Student: An arginine on a loop of our target, a Burkholderiales diadenosine tetraphosphate (Ap4A) hydrolase, sits between two glutamates of an antibody Fv.

The target sequence: MHEAPKFRVICAAEAGFPAFYRLVWREHVREFSDLDKEDRMLCMEAVTAVEQGMRELLAPSKINLATLGNVVPHLHWHVIARYDWDSHFPGPVWAGAQRERAQAREAEVAAKLPALETRIIERLRSI

The starting Fv: VH: EVKLHQSGAELVNPGASVKISCKAPGYDFDYDFIEWVKQRPGHGLEWIGEILPEFDYTNYNEKFKDKATFTADTSSNTAYMQLSSLTSDDSAVYYCAKDVLKYWGQGTTVTVSS VL: DIELTQSPSSMYASLGERVTITCKASQDISKYLNWFQQKPGKSPKTLIYHASKLMDGVPSRFSGSGSGQDYSLIISSLEFEDMGIYYCLQNRSLEGTFGGGTKLELK

Folding the sequences together gives this model.
């Protein structure tokens, strides 16, 4: 899905969250501050490109950005489209569910992912 | 110095499959990219692809998409590459590597008998 | 695919000589280029990454330079243990591609 020498953008298979992406740095670094300034800027431009694609094509209620990494201590950014109907809104995706899943609405979002991924690739080529 | 340990040499029949292992003892295997490279005499080196075990992510050079399959066993810190439908063109030394080809295994020679 | 052309394909050099090996890419690869050394019967050893960054434990007589499409590996003063085959690799694209190799032999 990507043509970037320093990172990969991966779609996660997270139940309840059809547009859940990770930007994973290729070289092994643990923390964001382990990158030099140029690479920190490149990383954030790539995260921004993913977010912008989501905003343009998915009309999310909100985008969530998070690194975390306690389980996987290798630099990656989560980029997650959130909707006020998703099972956890307004809580974070790893908190407790607030409502039952809206599988039909999730499927509508999932159907848009091929177009989203094309848009993300286009945006990543210019950074 | 060798930081990745690969399985031993293989002599196999045409049309068979072979599975090569790559173990990274003492390293955090699950969250690093593991890459695979082919080397034939007179043909140089070719990048086959990569696996990122924790995120269940594989990425193959198109040339090898129908030839190679990557898997991993995170409990044993071992990556695997399976080569299928072997022909004489598959006779080569195969390497695993990590961290954008900075660290290399010792290589596994595969010989496809005629 | 991005093609890499290494020059020369083979060469002879004397101990103490300055050796230059070049790698030309078919398009701009923005310093996403690595250099490897391979001795007979051994796995490749990475010398240089990102065009000019020396791997730990690699002697300071090795250096790399270049940008755009044109890159060089330099051995400032050749030593006996430097014999072998040298490869460049571009990792600008998904399918990283290797150069054809340069065999370095002593006179």
């Amino acid at each position: 899905m990507h043509e970037a020498p320093k990172f990969r953008v991966i779609c996660a298979a997270e139940a309840g969250f059809p547009a859940f992406y990770r930007l994973v740095w290729r070289e092994h670094v643990r923390e964001f501050s382990d990158l030099d300034k140029e690479d920190r800027m490149l990383c954030m431009e790539a995260v921004t490109a993913v977010e912008q694609g989501m905003r343009e094509l998915l009309a999310p209620s909100k985008i969530n950005l998070a690194t975390l990494g306690n389980v996987v201590p290798h630099l990656h950014w989560h980029v997650i489209a959130r909707y006020d109907w998703d099972s956890h809104f307004p809580g974070p995706v790893w908190a407790g569910a607030q409502r039952e899943r809206a599988q039909a609405r999730e499927a509508e979002v999932a159907a848009k992912l091929p177009a989203l991924e094309t848009r993300i690739i286009e945006r990543l080529r210019s950074i | 110095e060798v930081k990745l340990h690969q399985s031993g040499a293989e002599l196999v029949n045409p049309g068979a499959s072979v599975k090569i292992s790559c173990k990274a003892p003492g390293y955090d295997f699950d969250y690093d990219f593991i890459e695979w490279v082919k080397q034939r005499p007179g043909h140089g080196l070719e990048w086959i692809g990569e696996i990122l075990p924790e995120f269940d992510y594989t990425n193959y050079n198109e040339k090898f998409k129908d030839k190679a399959t990557f898997t991993a066993d995170t409990s044993s810190n071992t990556a695997y590459m399976q080569l299928s439908s072997l022909t004489s063109d598959d006779s080569a030394v195969y390497y695993c590597a990590k961290d954008v080809l900075k660290y290399w295994g010792q290589g596994t020679t595969v010989t496809v008998s005629s | 695919d991005i093609e890499l052309t290494q020059s020369p394909s083979s060469m002879y050099a004397s101990l103490g000589e300055r050796v230059t090996i070049t790698c030309k890419a078919s398009q701009d690869i923005s310093k996403y280029l690595n250099w490897f050394q391979q001795k007979p019967g051994k796995s490749p050893k990475t010398l240089i990454y990102h065009a000019s960054k020396l791997m730990d434990g690699v002697p300071s007589r090795f250096s790399g330079s270049g940008s755009g499409q044109d890159y060089s590996l330099i051995i400032s003063s050749l030593e006996f243990e430097d014999m072998g085959i040298y490869y460049c690799l571009q990792n600008r694209s998904l399918e990283g591609t290797f150069g054809g190799g340069t065999k370095l032999e002593l006179k």

What surrounds that arginine?

Tutor: It is target R26, salt-bridged to VH E35 and VH E50, near target R8 and V24. Numbering is sequential along each chain, and residues without a VH or VL label are the target's. All structures and changes in binding here are computed, with no measurement to confirm them. Each step is compared with the parent, the best design so far.

Student: What about Y to E at VH position 57, with Y to Q at VL position 32? VH Y57 hydrogen-bonds to H2 and touches R8 and I10; VL Y32 lies against P5 and K6.

Tutor: The pair is expected to reduce affinity. VH E57 keeps only I10, and VL Q32 merely grazes P5. Losing two broad rings probably costs packing.

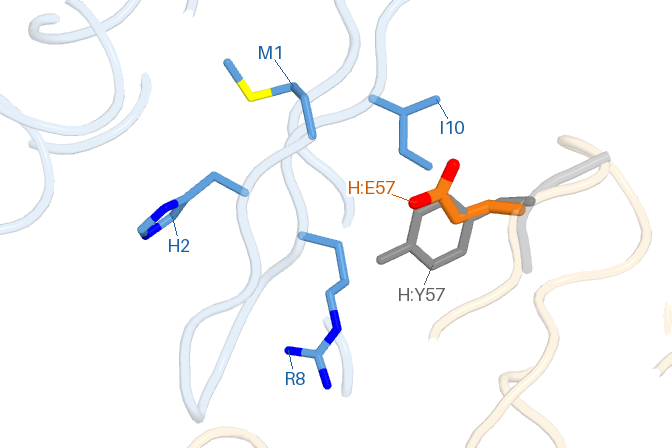
Y to E at VH position 57 near M1, H2, R8 and I10, with the old side chain gray, the new orange and target residues blue. Each close-up shows one of several predicted models, with close polar atoms joined by dashes; a bond that most other predictions lack is treated as absent in the text.

Student: And Y to V at VH position 57 alone, replacing that same ring?

Tutor: This too is expected to reduce affinity. Valine reaches only I10, and VH D32 loses its hydrogen bond to H74, though VL K53 gains a salt bridge to D36. Hydrophobicity without tyrosine's reach seems insufficient.

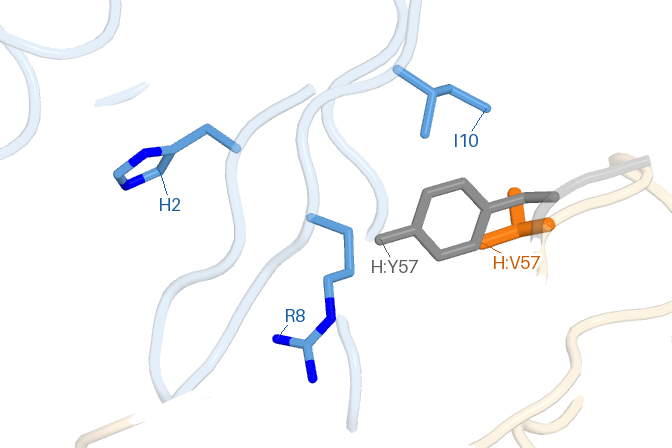
Y to V at VH position 57, beside H2, R8 and I10.

Student: Take Y to D at VH position 31 and E to A at VH position 54. The tyrosine contacts H28, V72, P73 and H74; the glutamate meets V72.

Tutor: Together they are expected to enhance affinity, and both enter the parent. VH D31 keeps V72, P73 and a backbone hydrogen bond to H74, while VH N59 now reaches E3. VH A54 still touches V72 and may suit that nonpolar neighbor better than a charge, but neither edit is isolated.

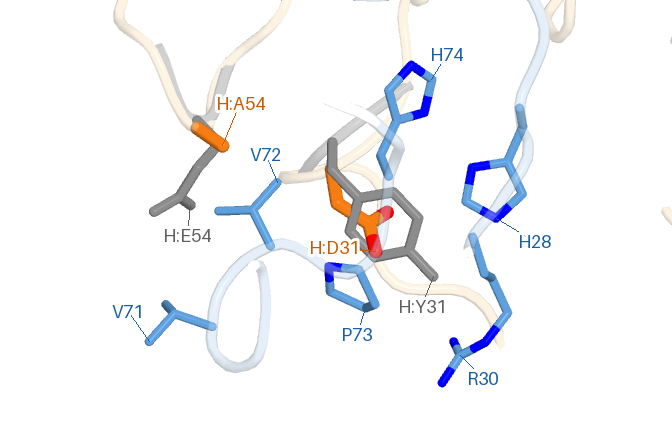
Y to D at VH position 31 and E to A at VH position 54, near H28, V72, P73 and H74.

Student: How about L to F at VH position 52 and Y to F at VL position 32? The leucine now only brushes I10 and V24; the tyrosine rests on P5 and K6.

Tutor: The predictions point to enhanced affinity, so both carry forward. VH F52 settles against V24, V72 and H74, and VL F32 retains its neighbors. Fuller packing plausibly outweighs the loss of VH D32's hydrogen bonds to H28 and H74, though the edits share the credit.

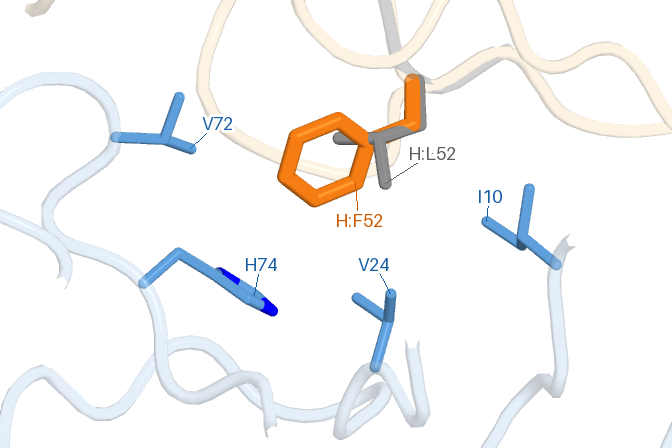
L to F at VH position 52, among I10, V24, V72 and H74.

Student: Suppose VH takes D to Y at position 31 and F to W at position 52. The aspartate touches V72 and P73; the phenylalanine, V24, V72 and H74.

Tutor: That is expected to reduce affinity sharply. VH Y31 bonds to H74 through its backbone but loses V72, and VH W52 keeps only V24. VH D32 and VH F33 lose H28 and V24 respectively. The two larger rings may crowd this patch.

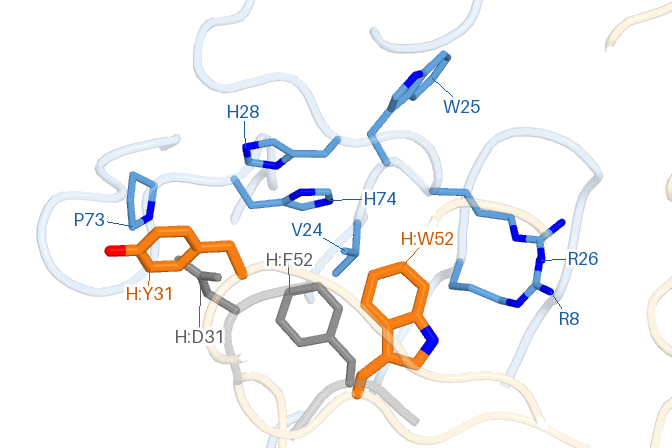
D to Y at VH position 31 and F to W at VH position 52, near V24, H28, P73 and H74.

Student: What of D to W at VH position 31, beside V72 and P73, plus N to H at VH position 59, which touches E3?

Tutor: Affinity is expected to fall. VH W31 adds hydrogen bonds to H28, V71 and H74, but VH H59 has no lasting contact, and VL L94 trades E3 for R8. Losing E3 might matter, although the contacts give no clear explanation.

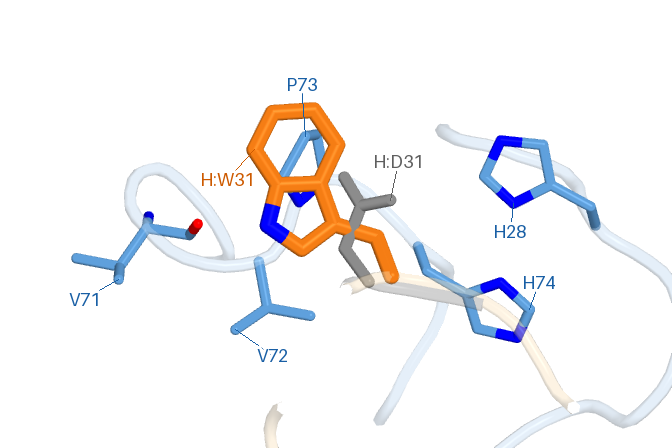
D to W at VH position 31, with H28, V71, V72, P73 and H74.

Student: Consider D to E at that same VH position 31, with F to Y at VH position 55, whose ring meets R22, V24, V72 and H76.

Tutor: These edits are expected to reduce affinity. VH E31 loses V72 but forms backbone hydrogen bonds to H28 and H74. VH Y55 keeps all its neighbors and hydrogen-bonds to H76. Burying a hydroxyl can cost more than its bond repays, but that is a guess here.

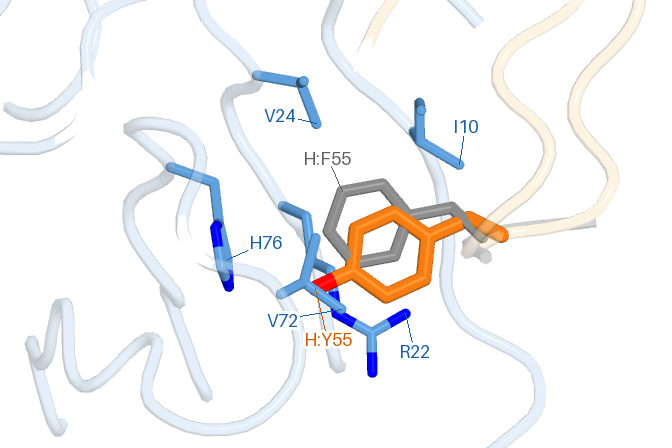
F to Y at VH position 55, amid I10, R22, V24, V72 and H76.

Student: What happens with V to K at VH position 100 and H to Y at VL position 50? The valine lies against R26 and E27; the histidine hardly reaches K6.

Tutor: A large reduction in affinity is expected. VH K100 hydrogen-bonds to the P5 backbone but loses E27, VL Y50 finds no stable partner, and VH Y57 loses R8. A positive charge beside R26 may be unwelcome.

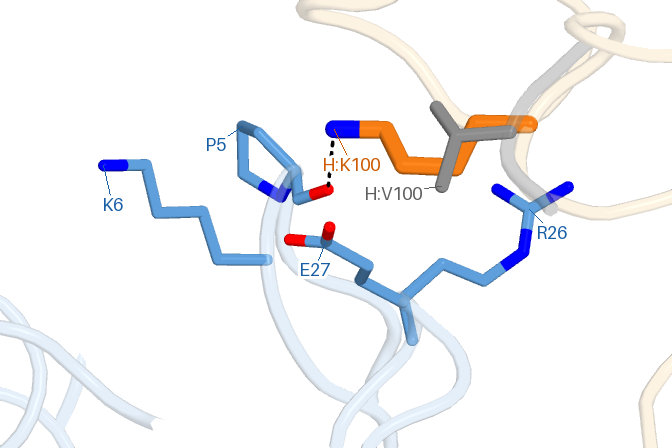
V to K at VH position 100, near P5, K6, R26 and E27.

Student: And V to Y at VH position 100, by R26 and E27, with N to V at VH position 59, by E3?

Tutor: Expected affinity is about unchanged, so the parent stays. VH V59 scarcely touches E3. VH Y100, like the lysine, bonds to the P5 backbone, keeps R26 and loses E27. That hints at charge as the lysine's problem, though the accompanying edits differ.

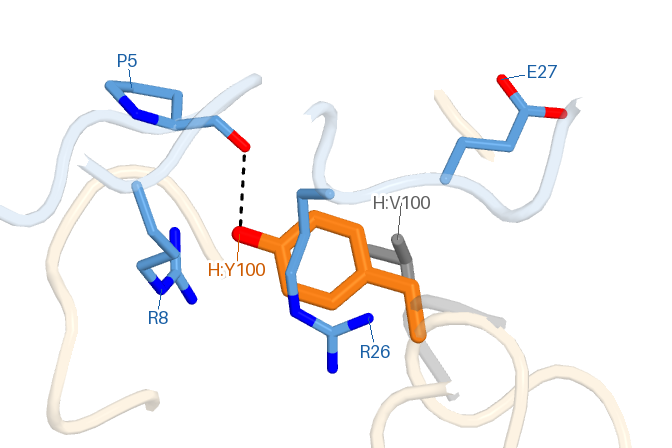
V to Y at VH position 100, near P5, R8, R26 and E27.

Student: Take D to Y at VH position 32, which touches H28, and F to S at VH position 55, against R22, V24, V72 and H76.

Tutor: The combination is expected to reduce affinity. VH Y32 keeps H28, but VH S55 only skims I10 and R22, while VH D31 and VH F52 both lose V72. Serine probably leaves the nonpolar patch underfilled.

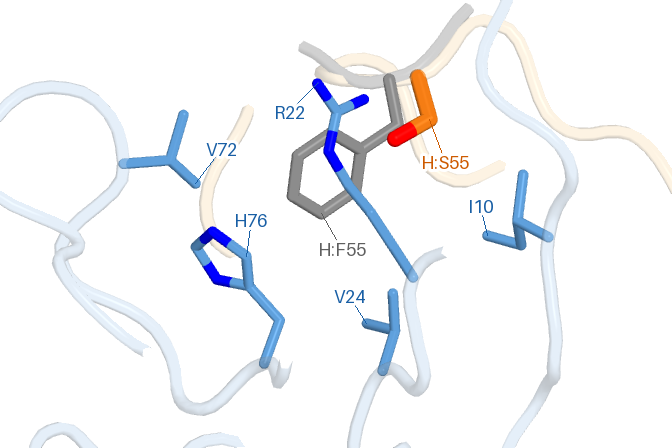
F to S at VH position 55, facing I10, R22, V24, V72 and H76.

Student: What if that ring changes F to P at VH position 55, with F to I at VL position 32, which covers P5 and K6?

Tutor: Affinity is expected to drop steeply. VH P55 retains only R22, and VL I32 makes just glancing contact. New hydrogen bonds elsewhere apparently cannot replace two rings, and proline may also strain the loop.

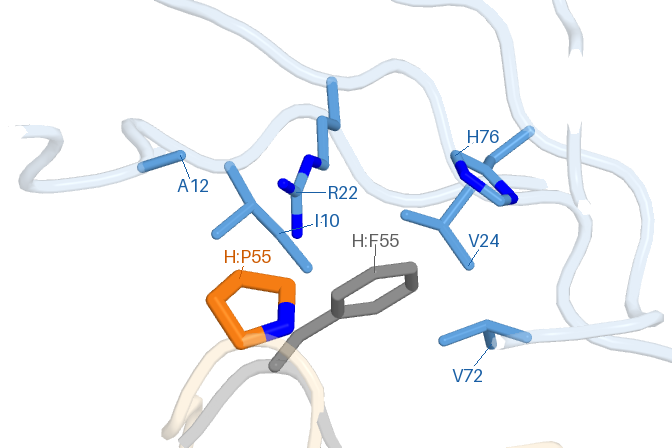
F to P at VH position 55, near R22, V24, V72 and H76.

Student: How do D to L at VH position 31 and D to S at VH position 32 fare? The first touches V72 and P73, the second H28.

Tutor: They are expected to leave affinity much the same, and neither is kept. VH L31 adds H28 and H74, but VH S32 nearly loses H28, and VH F52 slips off V24 and V72. Gains and losses may cancel.

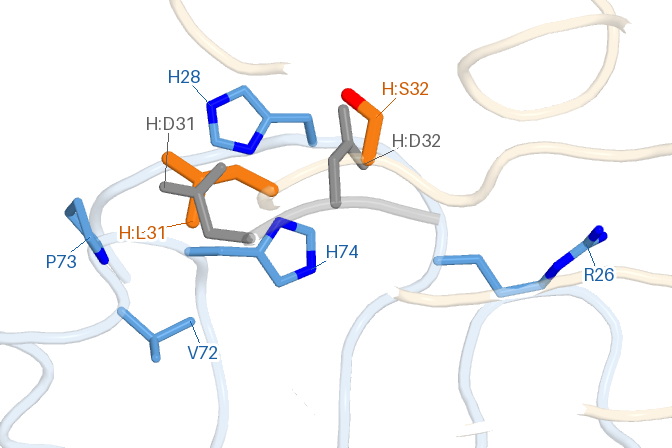
D to L at VH position 31 and D to S at VH position 32, by H28, V72, P73 and H74.

Student: What about G to W at VL position 96? The glycine has no consistent target contact.

Tutor: This single edit is expected to enhance affinity and joins the parent. VL W96 lies against R26, plausibly filling empty space with a ring suited to arginine's flat, charged end. VH F33 also gains H74, VH Y57 hydrogen-bonds to R8, and VL L94 reaches R8.

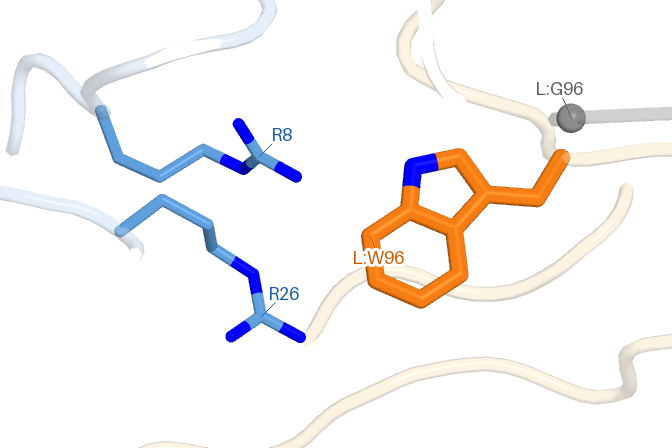
G to W at VL position 96, beside R8 and R26.

Student: Consider F to H at VH position 33 and S to P at VL position 93. The phenylalanine spans R8, V24, R26 and H74; the serine just brushes E3.

Tutor: The pair is expected to reduce affinity greatly. VL P93 gains E3, A4 and P5, but VH H33 holds only R26, and the salt bridge from VH E35 to R26 disappears. Disruption of this central cluster is a likely cause.

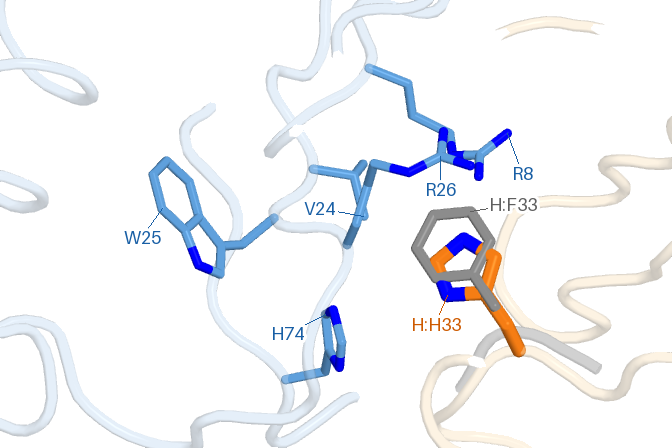
F to H at VH position 33, among R8, V24, W25, R26 and H74.

Student: And D to F at VH position 32, against H28, with L to Q at VL position 94, against M1, H2 and R8?

Tutor: Reduced affinity is expected. VH F32 keeps H28, but VL Q94 only grazes E3. VH F33 loses H74, and VH E35 loses its bridge to R26. Glutamine may cover the target's N-terminus poorly, though either edit could be responsible.

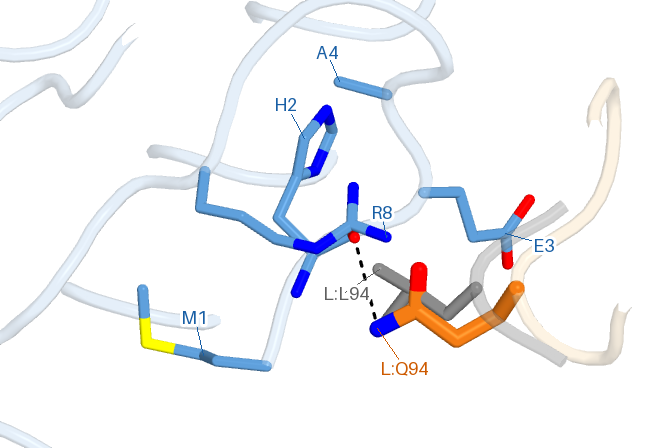
L to Q at VL position 94, near M1, H2, E3, A4 and R8.

Student: Which design is best overall?

Tutor: The one carrying VH D31, VH F52, VH A54, VL F32 and VL W96. It is expected to enhance affinity greatly over the start, with a confidently predicted interface.

Its sequence: VH: EVKLHQSGAELVNPGASVKISCKAPGYDFDDDFIEWVKQRPGHGLEWIGEIFPAFDYTNYNEKFKDKATFTADTSSNTAYMQLSSLTSDDSAVYYCAKDVLKYWGQGTTVTVSS VL: DIELTQSPSSMYASLGERVTITCKASQDISKFLNWFQQKPGKSPKTLIYHASKLMDGVPSRFSGSGSGQDYSLIISSLEFEDMGIYYCLQNRSLEWTFGGGTKLELK

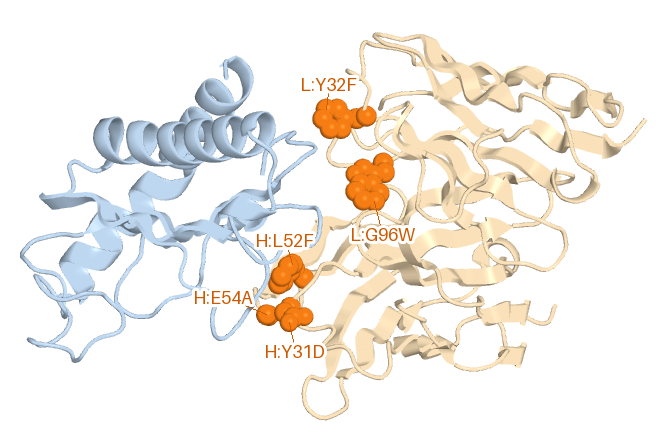
The final complex, with the target pale blue, the binder pale orange and side chains that differ from the start as orange spheres.

Student: So what does this target want?

Tutor: The predictions favor meeting R8 and R26 with both acids and rings: VH E35 and VH E50 for salt bridges, and VH F33, VH Y57 and VL W96 for packing. Around V24 and V72 they favor VH F52 and VH F55, with small VH A54 alongside. VL F32 covers P5 and K6, VL L94 covers the N-terminus, and VH K102 pairs with E27.

They argue against shrinking those rings, tryptophan at VH position 52 and lysine beside R26, although most of that evidence comes from paired edits. Extra hydrogen bonds alone are a poor guide to predicted affinity here.